# Fitting a helical minibinder to a Halobacillus inner spore coat protein

The binder covers a patch of a Halobacillus inner spore coat protein where the end of a helix lies beside a strand and the loop that follows it. This surface offers exposed backbone groups, a proline, two aspartates and the chain's terminal tryptophan.

Target sequence: MRWHRYIYPSNAPYYTYPPPHYFPYPRYEVWPHRVYPPVNPSTFTSSALQMHQLMLKADHLIQKLANSKSFAKQVMDAAQKNENQKVKQLLKSTGLDAEMETDYNPDGLTIKLQSDVNNIDCCHLRIALKW

Starting minibinder, 89 residues: DRKLRRLERQIEKLERALEENGEVDLDGWKRLQDDLRRNYRYIEERATPEQRKDFRRIQREVENFDPEKDDGELILFKLKFVIRHILKN

Co-folded model of the target and the binder:
């Protein structure tokens, strides 16, 4: 029988178990259902709401590209001329006010959108389109 | 840079002919193939490593062009794209 100098009340859940079979003291304290503090989802919910807004603005951009051959041609032409500011300007003209990075090559266009919640970089959307 | 600008103008002539006639000028396309072969090293020497990968792929598309299956307008767009970007290096 080993009786360690274990002082029973410890908040550490596992290695604080009382020694087995100790009669007046070791009662299995019901640490019963350690109630973890509720997770506070407010940042995650705020990020999801911000992402939803970003997706709505991106949807407007995508609709214009899909529905206007003239607009699509202007974007393609600007990228072909390597006019990066013009490419961004055209894409933002659809109402996209998020931070934007563009990358393009002969095969397509990648648009990276970024948004913040409470100055935290919460939300990234990457759109890749072939031409 | 004179060679690249000549290639750019050559591509634009093909684009105009395609728009006006509804089909690719095959004689002009063959001349484009020949000029790309002749200037291949010149183009690669001015290109970044990534541009070289793009150029090689697109040059093969120009060489293997099948007017019944391939989109000539798109190939010309891609070729002009890479030539213009090399010109700005």
């Amino acid at each position: 029988m080993r009786w360690h100098r274990y002082i029973y009340p410890s908040n550490a859940p596992y290695y604080t178990y009382p020694p087995p079979h100790y009669f007046p003291y070791p009662r299995y304290e019901v640490w019963p259902h350690r109630v973890y503090p509720p997770v506070n989802p407010s940042t995650f919910t705020s990020s999801a709401l911000q992402m939803h807004q970003l997706m709505l603005k991106a949807d407007h951009l995508i609709q214009k590209l899909a529905n206007s051959k003239s607009f699509a041609k202007q974007v393609m032409d600007a990228a072909q001329k390597n006019e990066n500011q013009k490419v961004k300007q055209l894409l933002k003209s659809t109402g996209l006010d998020a931070e934007m990075e563009t990358d393009y090559n002969p095969d397509g266009l990648t648009i990276k959108l970024q948004s913040d919640v409470n100055n935290i970089d919460c939300c990234h959307l990457r759109i890749a389109l072939k031409w | 840079d004179r060679k690249l600008r000549r290639l750019e103008r050559q591509i634009e002539k093909l684009e105009r002919a395609l728009e006006e006639n509804g089909e690719v000028d095959l004689d002009g396309w063959k001349r484009l193939q020949d000029d790309l072969r002749r200037n291949y090293r010149y183009i690669e020497e001015r290109a970044t490593p990534e541009q070289r990968k793009d150029f090689r792929r697109i040059q093969r598309e120009v060489e293997n062009f099948d007017p019944e299956k391939d989109d000539g307008e798109l190939i010309l767009f891609k070729l002009k794209f890479v030539i213009r970007h090399i010109l700005k290096n």

Binder helix 4 lays F77, F81 and H85 across the patch, while helix 3 meets the target's loop residues P106 and D107. All structures and binding outcomes here are predictions, with no measured affinities behind them. Each candidate is made from the best design so far, and its substitutions are carried forward only if predicted binding improves.

## 1. I58V + K80R + R84Y

Binder I58 touches target P106, K80 touches target Q80, and R84 hydrogen-bonds to Q80 while resting against target K81. Predicted binding is reduced. The new side chains keep the same neighbours, but Y84 lacks the hydrogen bond. Charge contacts around target D107 also shift, so no single cause stands out.

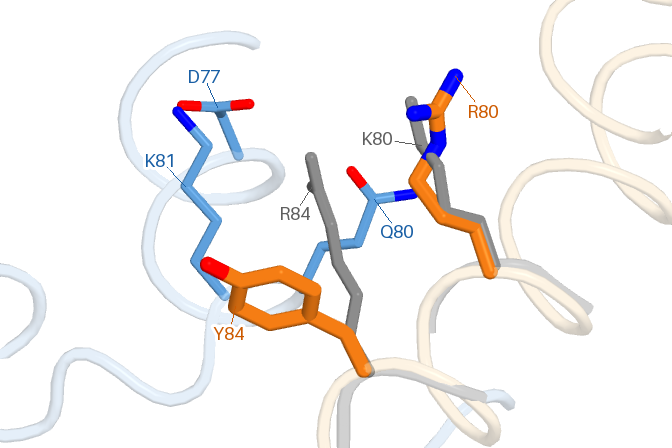
R84Y and K80R beside target D77, Q80 and K81, with old side chains gray, new ones orange and target residues blue. These views use one predicted model apiece and draw its polar contacts as dashes; a bond that most other predictions lack is treated as absent in the text.

## 2. R57K + K78E + F81Y

Binder R57 forms a salt bridge with target D107, K78 touches P106, and F81 spans target A79, Q80 and Y104 through P106. The candidate is far less likely to bind, by the model. No reliable placement emerges. A carboxylate near D107 may be repelled, though the substitutions cannot be separated here.

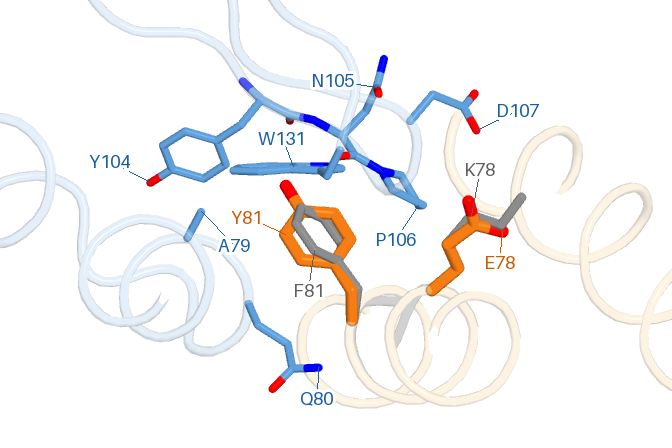
F81Y and K78E overlaid on the earlier pose, near target Q80, P106 and D107.

## 3. F77Y

Binder F77 lies against target M76, Q80 and W131, with a backbone hydrogen bond to Q80. Tyrosine is predicted to stabilize the complex, and this becomes the best design so far. The old contacts remain, Y77 adds a hydrogen bond to the M76 backbone, and binder L74 now reaches W131. The hydroxyl probably anchors a ring that already fits.

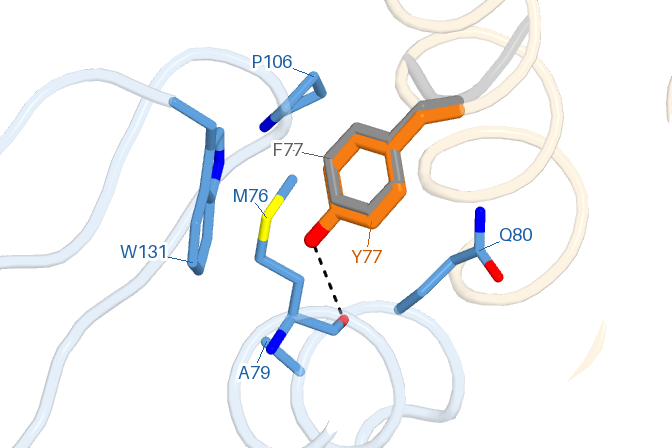
F77Y among target M76, Q80 and W131.

## 4. K80L

Binder K80 rests against target Q80. Predicted binding is essentially unchanged, so lysine stays. Leucine makes the same contact, suggesting that the positive charge contributes little.

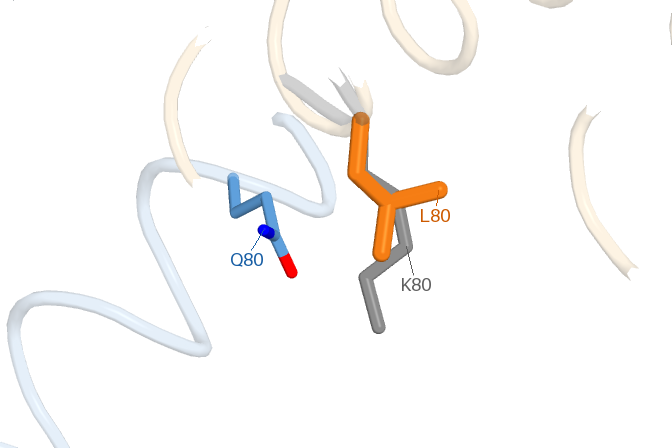
K80L beside target Q80.

## 5. D54Y + K78L + R84Q

Binder D54 and K78 touch target P106, with D54 near the like-charged D107, and R84 hydrogen-bonds to Q80. Predicted binding falls sharply. The model finds no dependable arrangement of the pair. Added bulk or lost positive charge beside the target loop could be responsible.

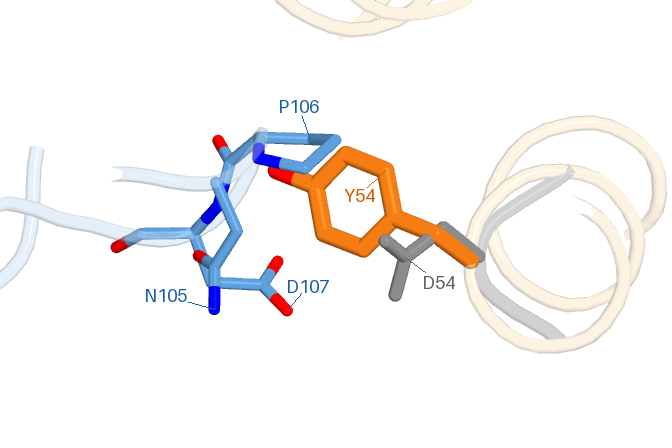
D54Y overlaid on the earlier pose, by target N105, P106 and D107.

## 6. Y77N

Binder Y77 contacts target M76, Q80 and W131 and hydrogen-bonds to the M76 backbone. Asparagine is predicted to destabilize the complex severely. The binder's position becomes uncertain, probably because a short amide supplies neither the ring's surface nor the hydroxyl's reach.

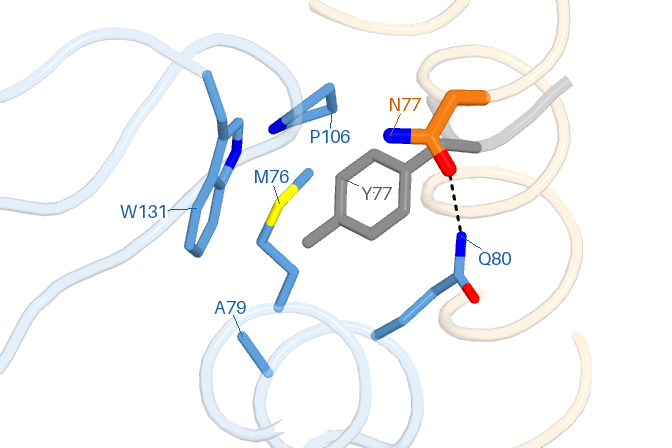
Y77N near target M76, Q80 and W131.

## 7. R57K + F81L + R84S

Binder R57 pairs with target D107, F81 bridges the target's helix and strand, and R84 hydrogen-bonds to Q80. By the model, this candidate is much less likely to bind. K57 keeps the salt bridge, but L81 loses target A79 and Y104, and S84 only grazes Q80. Thinner packing is a plausible cause.

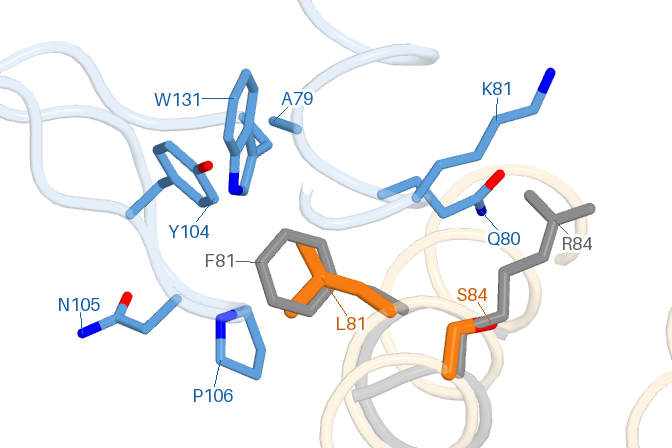
F81L and R84S facing target A79, Q80, Y104 and P106.

## 8. L76D + Y77F + K88M

Binder L76 has no lasting target contact, while Y77 and K88 hydrogen-bond to the backbones of target M76 and K81, respectively. Predicted binding is reduced. Both bonds disappear, although M88 lies against target K81 and N82. Reversing the gain of candidate 3 probably explains at least part of the decline.

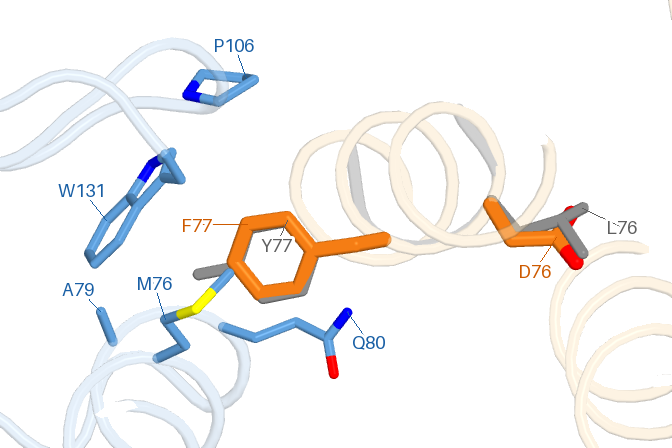
Y77F and L76D with target M76, Q80 and W131.

## 9. E44M

Binder E44, on helix 2, makes no consistent contact with the target. Predicted binding stays about level, and the substitution is dropped. Methionine finds no target partner either.

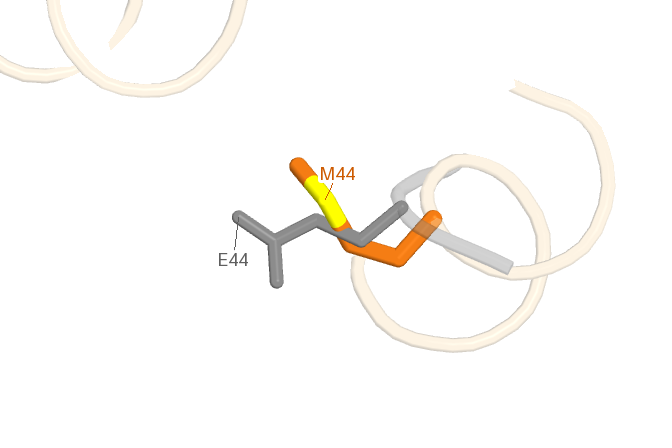
E44M, with no target residue close enough to draw.

## 10. K78E

Binder K78 lies against target P106, next to D107. Reversing its charge is predicted to destabilize the complex greatly. No convincing docked structure remains, most likely because glutamate repels D107. This substitution alone could account for candidate 2.

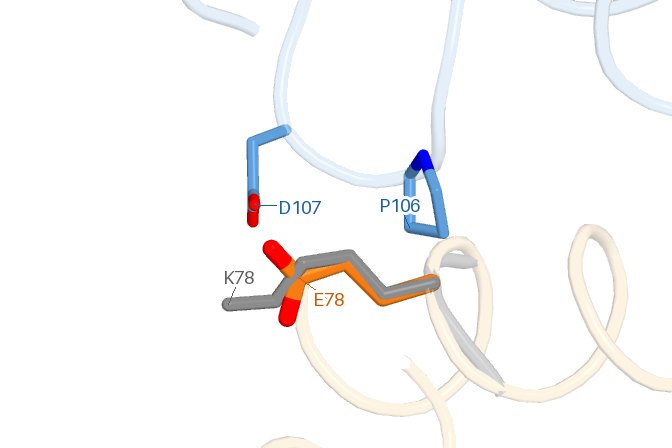
K78E overlaid on the earlier pose, beside target P106 and D107.

## 11. L76F + F81Y + R84S

Binder L76 has no regular target partner, F81 fills the middle of the patch, and R84 contacts target Q80 and K81. Predicted binding is much reduced. Y81 keeps the ring's contacts and even hydrogen-bonds to the backbone of target Y104 and N105, while S84 scarcely reaches Q80 and F76 stays unengaged. Lost packing at position 84 or the cost of burying a hydroxyl may outweigh the new bonds.

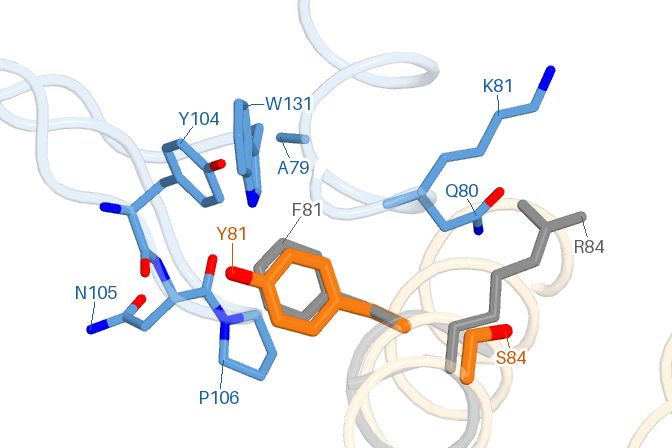
F81Y and R84S near target Q80, K81, Y104 and N105.

## 12. F81N

Binder F81 touches target A79, Q80, Y104, N105 and P106. With asparagine, the design is far less likely to bind, by the model. It can no longer be placed reliably, suggesting that the interface depends on a large nonpolar group here.

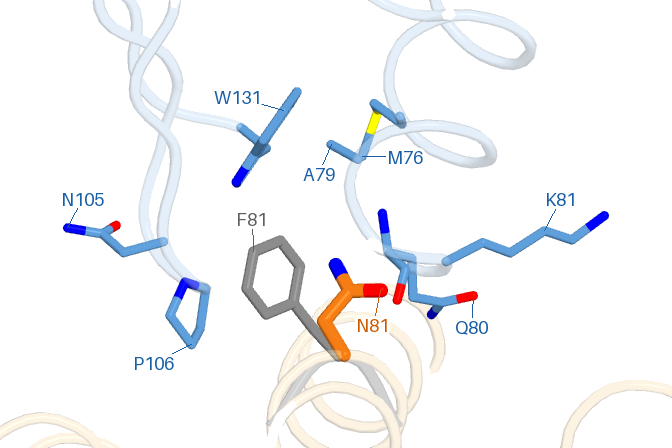
F81N overlaid on the earlier pose, among target A79, Q80, N105 and P106.

## 13. H85L

Binder H85 hydrogen-bonds to the backbone of target A79 and sits against N82 and Y104. Predicted binding drops steeply. Leucine trades these contacts for one with target P106, and binder R84 and K88 lose touch with target K81. Histidine may help hold this end of helix 4 in position.

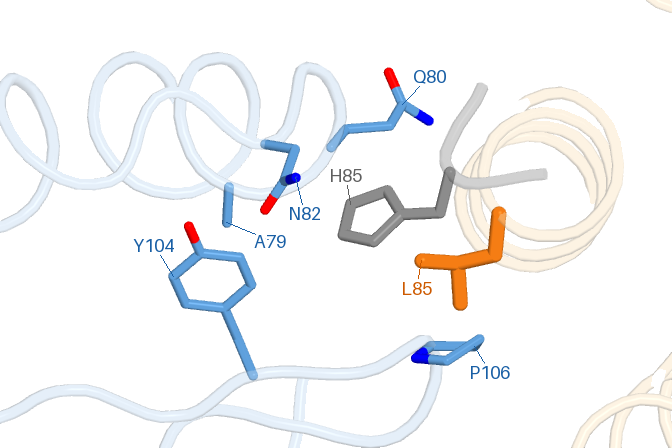
H85L near target A79, N82, Y104 and P106.

## 14. R84K

Binder R84 hydrogen-bonds to target Q80 and lies along Q80 and K81. The model finds lysine about equally likely to support binding, so arginine stays. K84 keeps the packing without the hydrogen bond, which therefore seems dispensable.

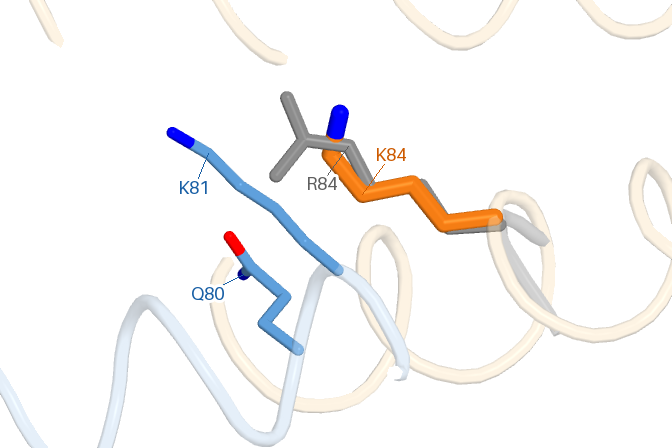
R84K beside target Q80 and K81.

## 15. L76M + Y77F + K78Y

Binder L76 lacks a stable target contact, Y77 bonds to the backbone of target M76, and K78 touches P106. Together the substitutions are predicted to destabilize the complex strongly. The bound geometry is unresolved. Losing the hydroxyl at position 77 and replacing the lysine near target D107 may both contribute.

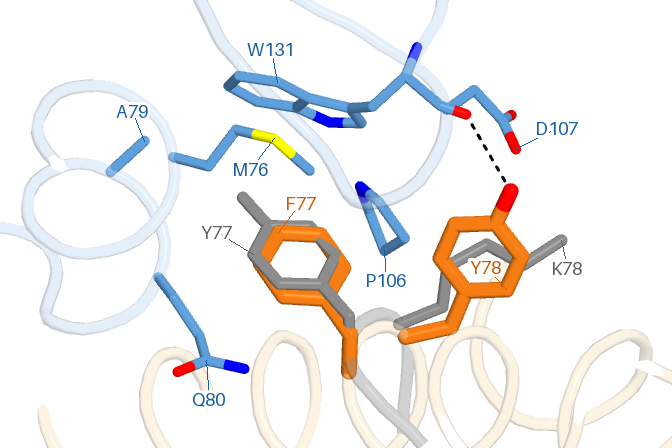
Y77F and K78Y with target M76, P106, D107 and W131.

## 16. L74I

Binder L74 touches target W131. Predicted binding hardly moves, and leucine is retained. Isoleucine meets the same ring, apparently offering an equivalent nonpolar surface.

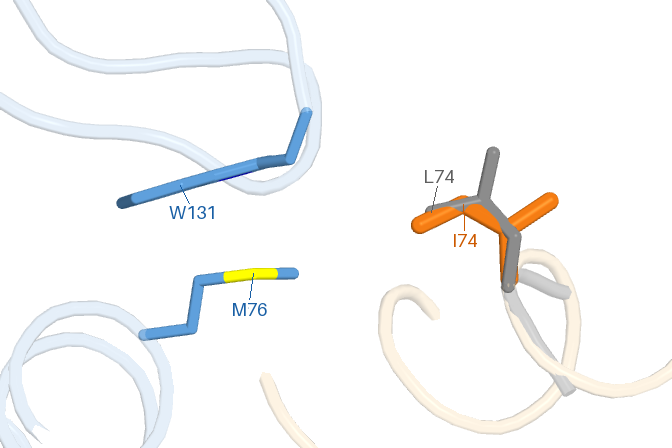
L74I beside target M76 and W131.

## 17. R84Q

Binder R84 runs along target Q80 and K81, hydrogen-bonding to the former. Glutamine leaves predicted binding about the same and is not adopted. It keeps both packing contacts, while binder H85 gains a bond to the Q80 backbone. R84Q alone is thus unlikely to explain candidate 5.

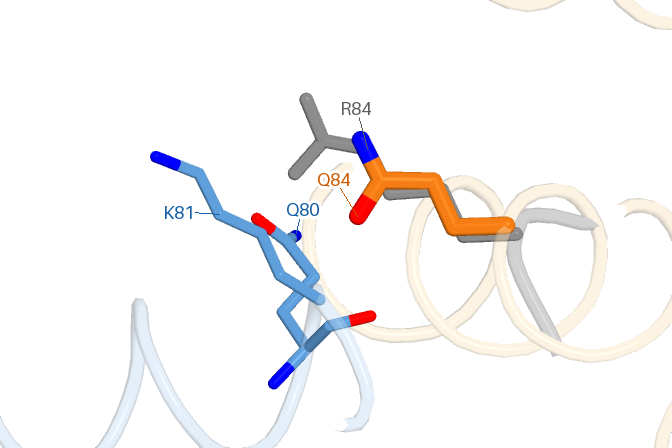
R84Q against target Q80 and K81.

## 18. E50R + I58V + K88S

Binder E50 has no persistent target contact, I58 touches P106, and K88 bonds to the backbone of target K81. Predicted binding is improved, and all three substitutions are carried forward. R50 forms a salt bridge with target D103 and a hydrogen bond to the Y104 backbone. V58 still touches P106, S88 only brushes target N82, and binder K78 now pairs with D107. Reaching the acidic strand with arginine is a likely source of the gain, though no candidate isolates it.

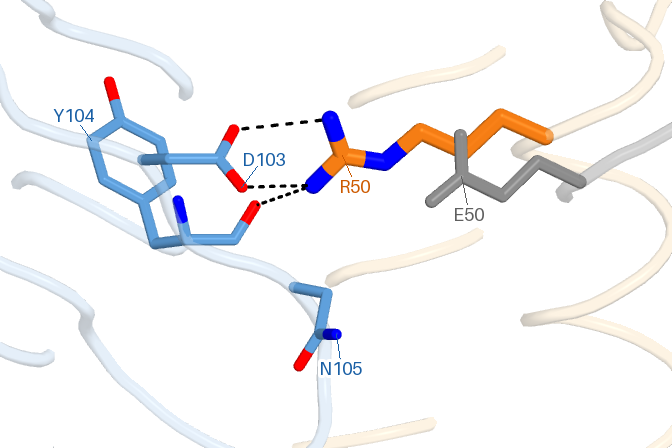
E50R beside target D103, Y104 and N105.

## 19. H85F

Binder H85 bonds to the backbone of target A79 and contacts N82 and Y104. Phenylalanine makes binding far less likely, by the model, so histidine stays. The new ring keeps the packing but cannot make the hydrogen bond, and binder R50 loses its bond to Y104. Together with H85L, this suggests that histidine's polar nitrogen matters.

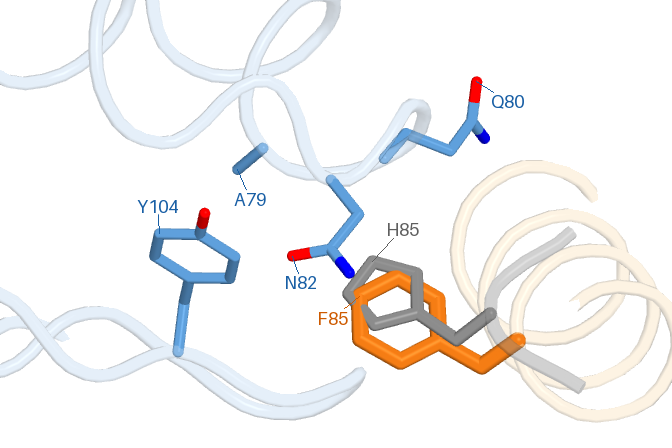
H85F among target A79, N82 and Y104.

## The resulting design

The best design overall is candidate 18, carrying E50R + I58V + F77Y + K88S. By the model, it is far more likely to bind than the starting design, and its interface is predicted with confidence.

Final sequence: DRKLRRLERQIEKLERALEENGEVDLDGWKRLQDDLRRNYRYIEERATPRQRKDFRRVQREVENFDPEKDDGELILYKLKFVIRHILSN

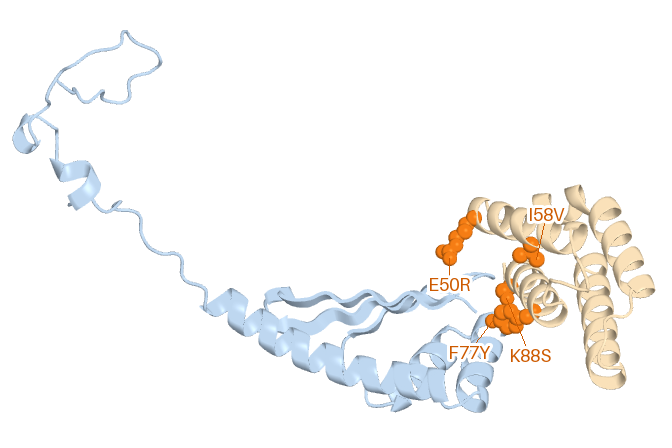
The final complex, with the target pale blue, the binder pale orange and side chains that differ from the start as orange spheres.

## What this target wants

The predictions favor three rings on binder helix 4. Tyrosine at 77 covers target M76, Q80 and W131 and bonds to the M76 backbone. Phenylalanine at 81 bridges the target's helix and strand, and histidine at 85 bonds to the backbone of target A79.

Around this core, they favor positive side chains facing the target's aspartates: R57 and K78 at D107, and probably R50 at D103. Binder position 84 appears to need a long, flexible side chain, with arginine, lysine and glutamine faring alike. Positions 44, 74 and 80 tolerate the single substitutions tried.

The predictions argue against a negative charge at 78, a small polar residue at 77 or 81, and a nonpolar replacement at 85. Serine at 84 and leucine or tyrosine at 81 are also suspect, although they appear only in combinations.